Student: The target is a DUF4251 domain-containing protein from Pedobacter: MRNYALFCALALFLSCSLKSNEKAETQTYFSVSNYFKNEVARLSKNNPSIIKTVLVNGKAEEKKLQIKNWQQELSSFIEADINKASWKGSFQMIKSDTSEIYTSQSDKIPVKKLIIIKAGDSVKSVKIFLANENNLYTSNDSLVYNSDEFYEIKKTQKIKLMDSKRYVIHGKFH

The starting binder is a nanobody: DVQLVESGGGLVQPGGSLRLSCAASESLSSTDDLAWYRQGPGEQRELVAVIFSSGLTVYADSVKGRFTISRDNAKNMVYLLMSNLRPEDTAVYYCNRLDGDPWGQGTQVTVSS

How does it sit?

Tutor: All structures and binding effects here are predictions, not experimental findings. With each chain numbered sequentially, the binder lies across the target's strands. Its Leu47, Val50, Phe52, Val58 and Leu98 cover a hydrophobic patch formed by target Ile94, Ile101, Ile115 and Ile117. Binder Asp33 forms a salt bridge with target Lys127, and binder Tyr37 hydrogen-bonds to target Lys113.

Student: Binder Asp99, in CDR3, rests against target Phe129. Does Asp99Pro gain or lose affinity?

Tutor: It is predicted to lose a great deal, and no reliable binding pose emerges. Proline removes the charge and restricts the backbone, either of which could unsettle this loop.

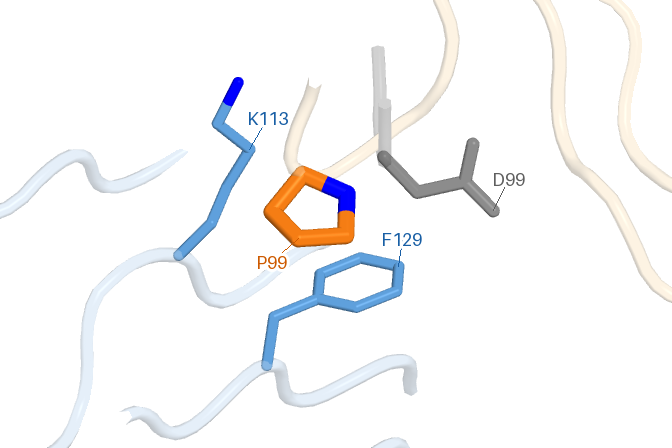
Asp99Pro beside target Lys113 and Phe129, with the old side chain gray, the new one orange and target residues blue. Only one of the repeated predictions is pictured each time, with dashes for its possible hydrogen bonds; some don't hold up in repeat predictions, and the text doesn't count them.

Student: In CDR1, Asp33 pairs with target Lys127. Which way would Asp33Asn move binding?

Tutor: Downward, in the prediction, with the binder's placement left uncertain. Asparagine has a similar shape but no charge, so the salt bridge probably matters.

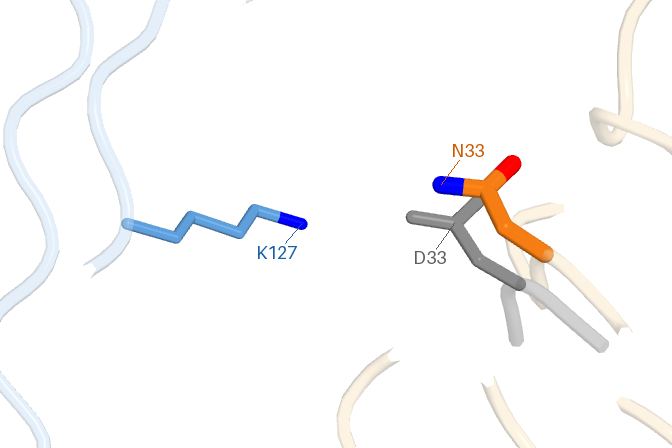
Asp33Asn beside target Lys127.

Student: Thr57, in CDR2, has no steady contact with the target. How does binding change with Thr57Ile?

Tutor: Predicted binding deteriorates sharply, and there is no dependable pose. The contacts don't explain this.

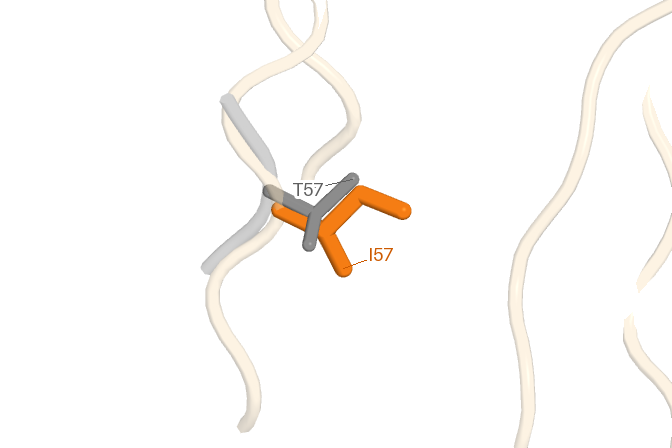
Thr57Ile, with no target residue near enough to draw.

Student: Val50, also in CDR2, touches target Ile101. Does Val50Tyr gain or lose affinity?

Tutor: Neither; predicted affinity is about conserved, so the starting design remains the current lead. Tyrosine reaches target Ile115 as well, but binder Leu98 loses that contact, and a backbone hydrogen bond to target Lys113 passes from Leu98 to Arg97. The gains and losses may cancel.

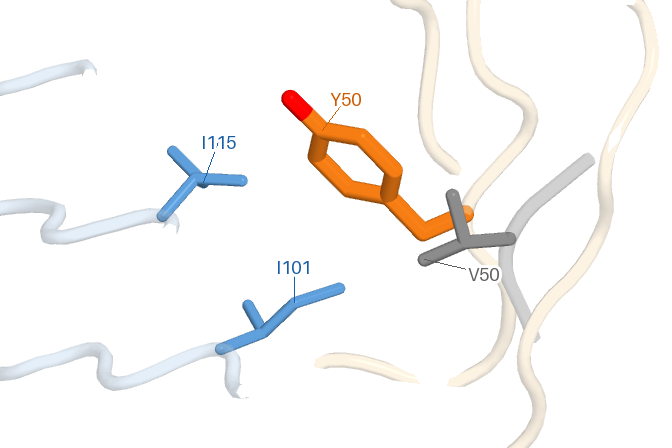
Val50Tyr beside target Ile101 and Ile115.

Student: Phe52, in CDR2, lies against target Ser99, Ile101, Ile115 and Ile117. Where would Phe52Ile take binding?

Tutor: Far upward, by prediction, making this the current lead. Of those four, isoleucine keeps only Ile115, and binder Tyr37, Gln44 and Leu98 lose hydrogen bonds. However, Asp33 now meets target Ile115 and adds a salt bridge to Lys113, while binder Arg45 makes a backbone hydrogen bond to target Gln92. The smaller side chain may let the binder settle into a better position.

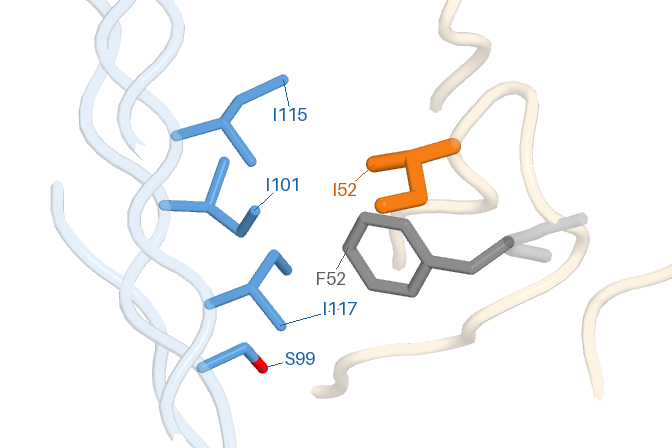
Phe52Ile beside target Ser99, Ile101, Ile115 and Ile117.

Student: Asp101, in the binder's CDR3, makes no lasting target contact. What change comes with Asp101Gly?

Tutor: Predicted binding improves, and this variant becomes the current lead, carrying both replacements. Glycine makes no steady contact either, though Asp33 now also packs against target Lys113. The benefit is presumably indirect, perhaps through greater loop freedom.

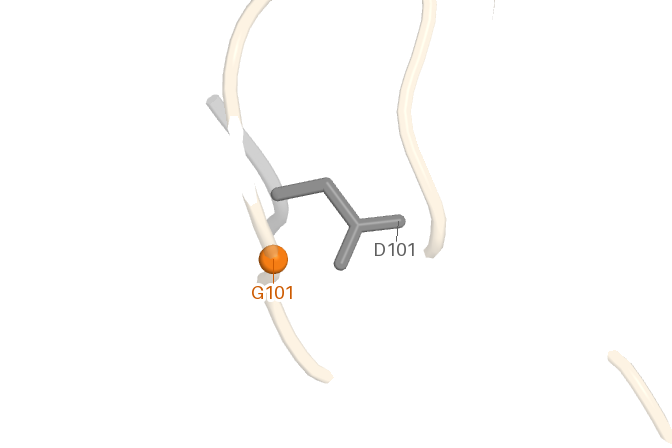
Asp101Gly, with no target residue near enough to draw.

Student: Ile52 now touches target Ile115. With Gly101 in place, does Ile52Phe gain or lose affinity?

Tutor: It loses heavily in the model. The ring recovers its four original partners, but Asp33 gives up target Lys113 and Ile115. This supports the idea that the position of Asp33 matters more than broad coverage by residue 52.

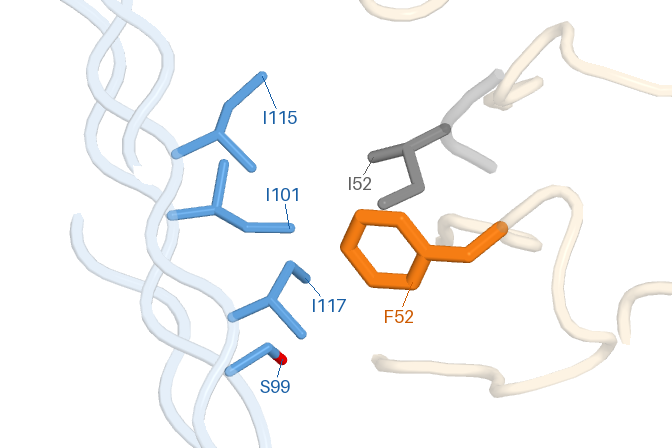
Ile52Phe beside target Ser99, Ile101, Ile115 and Ile117.

Student: Leu98, in CDR3, nestles against target Thr103, Lys113 and Ile115. Which way would Leu98Ile move binding?

Tutor: Steeply downward, the prediction says. Isoleucine keeps Thr103 and Lys113 but misses Ile115. Binder Asp33 also stops packing against target Lys113 and Ile115, and binder Leu47 leaves Thr103. Branching closer to the backbone seems to spoil the fit.

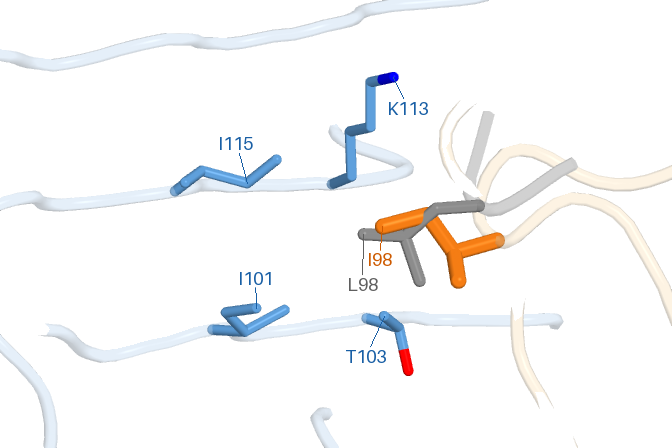
Leu98Ile beside target Ile101, Thr103, Lys113 and Ile115.

Student: Tyr59, in CDR2, only grazes target Ile94 and Lys95. Does binding shift with Tyr59Met?

Tutor: No real change is predicted, and the current lead stays. Methionine brushes the same residues, suggesting that the ring contributes little here.

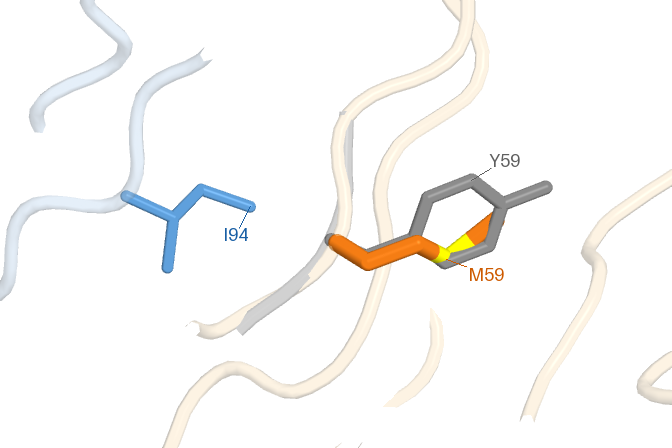
Tyr59Met beside target Ile94.

Student: Asp33 now bridges target Lys113 and Lys127 and touches Ile115. Does Asp33Leu gain or lose affinity?

Tutor: The predicted loss is large, with no trustworthy pose. Leucine might suit Ile115, but it cannot pair with either lysine. As with asparagine, the missing negative charge is the likely cause.

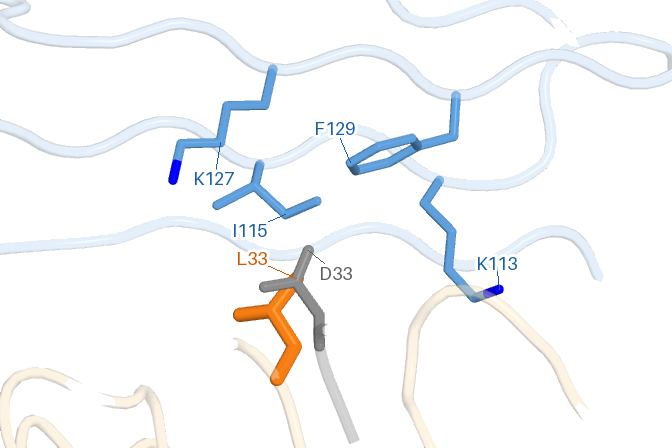
Asp33Leu beside target Lys113, Ile115, Lys127 and Phe129.

Student: Leu56, in CDR2, skims target Thr98, Ser99 and Ile117. In what direction would Leu56Gly move binding?

Tutor: Predicted binding stays about where it is, so the replacement is not kept. Glycine has no steady contact, and binder Ile52 shifts from target Ile115 to Ile101. The leucine side chain appears dispensable.

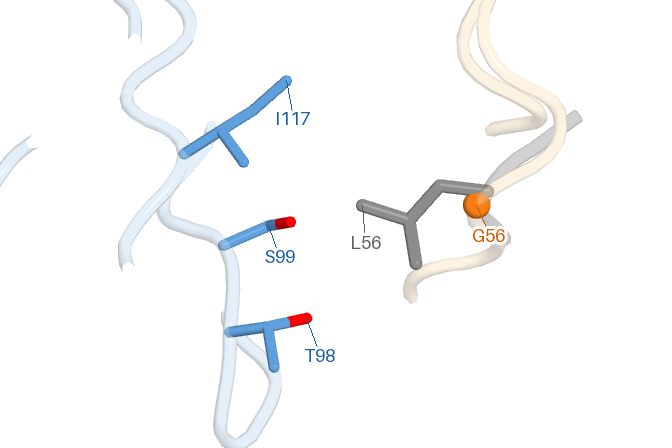
Leu56Gly beside target Thr98, Ser99 and Ile117.

Student: Back at Tyr59, with its light touch on target Ile94 and Lys95, what does Tyr59Trp do?

Tutor: Modelled binding deteriorates. Tryptophan still only grazes those residues, while binder Lys64 loses its hydrogen bond to the target's Lys95 backbone, and Asp33 and Leu47 lose some packing. Since methionine is tolerated, the extra bulk may be nudging the binder out of place.

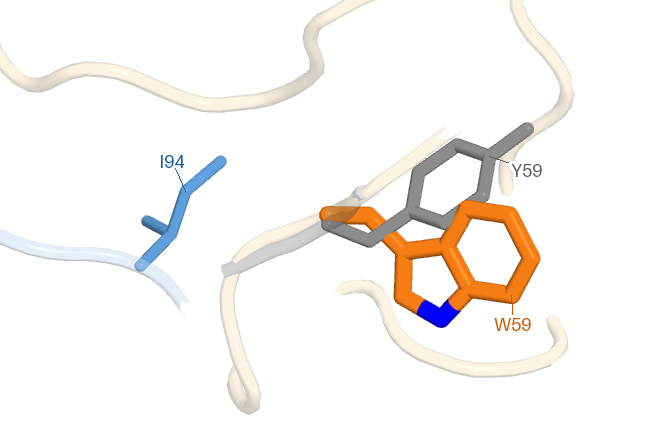
Tyr59Trp beside target Ile94.

Student: Given Leu56's faint contact with target Thr98, Ser99 and Ile117, does Leu56Phe gain or lose affinity?

Tutor: It is expected to lose substantially. The ring and binder Ile52 both settle against target Ile117, but binder Arg45 loses its backbone hydrogen bond to target Gln105, and Asp33 and Leu47 again lose packing. A large ring at this edge may tilt the binder.

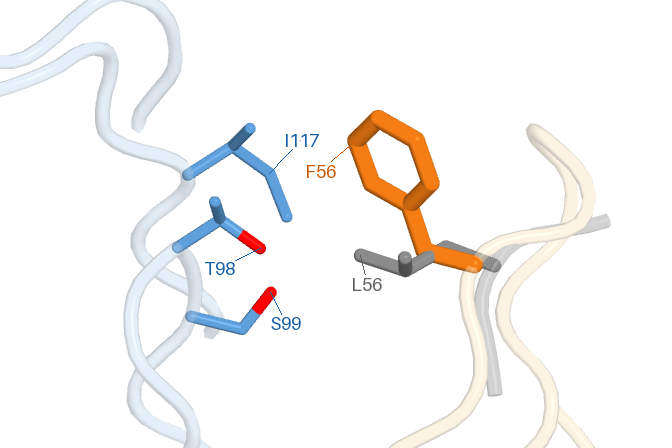
Leu56Phe beside target Thr98, Ser99 and Ile117.

Student: At that same lightly touching Leu56, where would Leu56Asn take binding?

Tutor: It stays roughly put in the prediction, leaving the current lead unchanged. Asparagine hydrogen-bonds to target Thr98 and Ser99, perhaps offsetting lost packing by binder Asp33, Leu47 and Trp103. Asp33 and Leu47 lose the same contacts with phenylalanine, so those losses alone cannot explain that variant's drop.

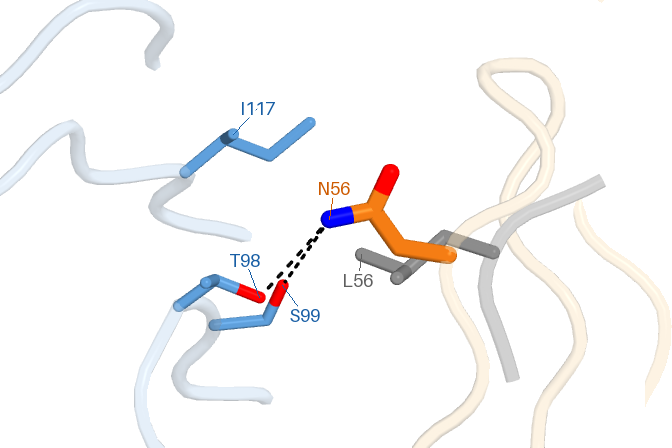
Leu56Asn beside target Thr98, Ser99 and Ile117.

Student: Leu98 sits against target Thr103, Lys113 and Ile115. How does binding change with Leu98Val?

Tutor: Computed binding deteriorates greatly, and no convincing pose remains. Valine is shorter and, like isoleucine, branches near the backbone, so this site probably needs leucine's shape and reach.

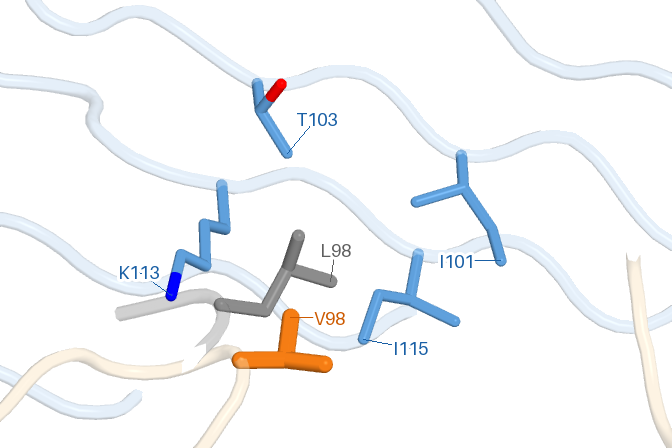
Leu98Val beside target Ile101, Thr103, Lys113 and Ile115.

Student: Which design is best overall?

Tutor: Phe52Ile+Asp101Gly, which has a confidently modelled interface and is predicted to bind far better than the start: DVQLVESGGGLVQPGGSLRLSCAASESLSSTDDLAWYRQGPGEQRELVAVIISSGLTVYADSVKGRFTISRDNAKNMVYLLMSNLRPEDTAVYYCNRLDGGPWGQGTQVTVSS

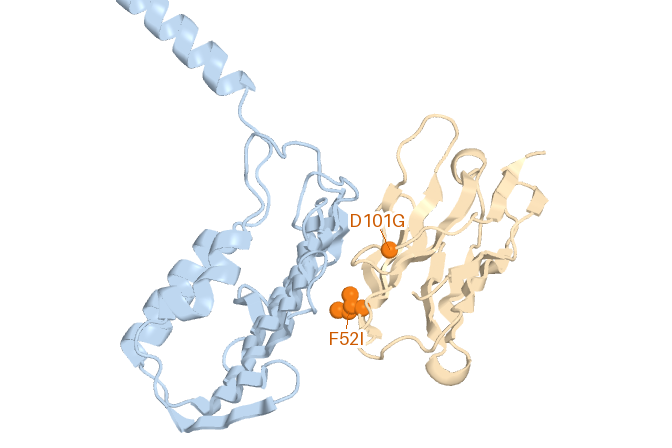
The final complex, with the target pale blue, the binder pale orange and the replaced side chains as orange spheres.

Student: What does this target want from a binder?

Tutor: The predictions favor a negative charge at binder position 33, pairing with target Lys113 and Lys127, and leucine at 98, against target Thr103, Lys113 and Ile115. They prefer isoleucine to phenylalanine at 52, and glycine to aspartate at 101. Binder Leu47, Val50 and Val58 supply hydrophobic cover around target Ile94 and Ile101, while Asp99 touches target Phe129 and forms another salt bridge with Lys113.

Positions 50, 56 and 59 tolerate some change without predicted gain. The predictions argue against neutralizing 33, early branching at 98, proline at 99, isoleucine at 57, phenylalanine at 56 and tryptophan at 59. Here, extra hydrophobic contact seems to matter less than a fit that keeps Asp33 and Leu98 seated.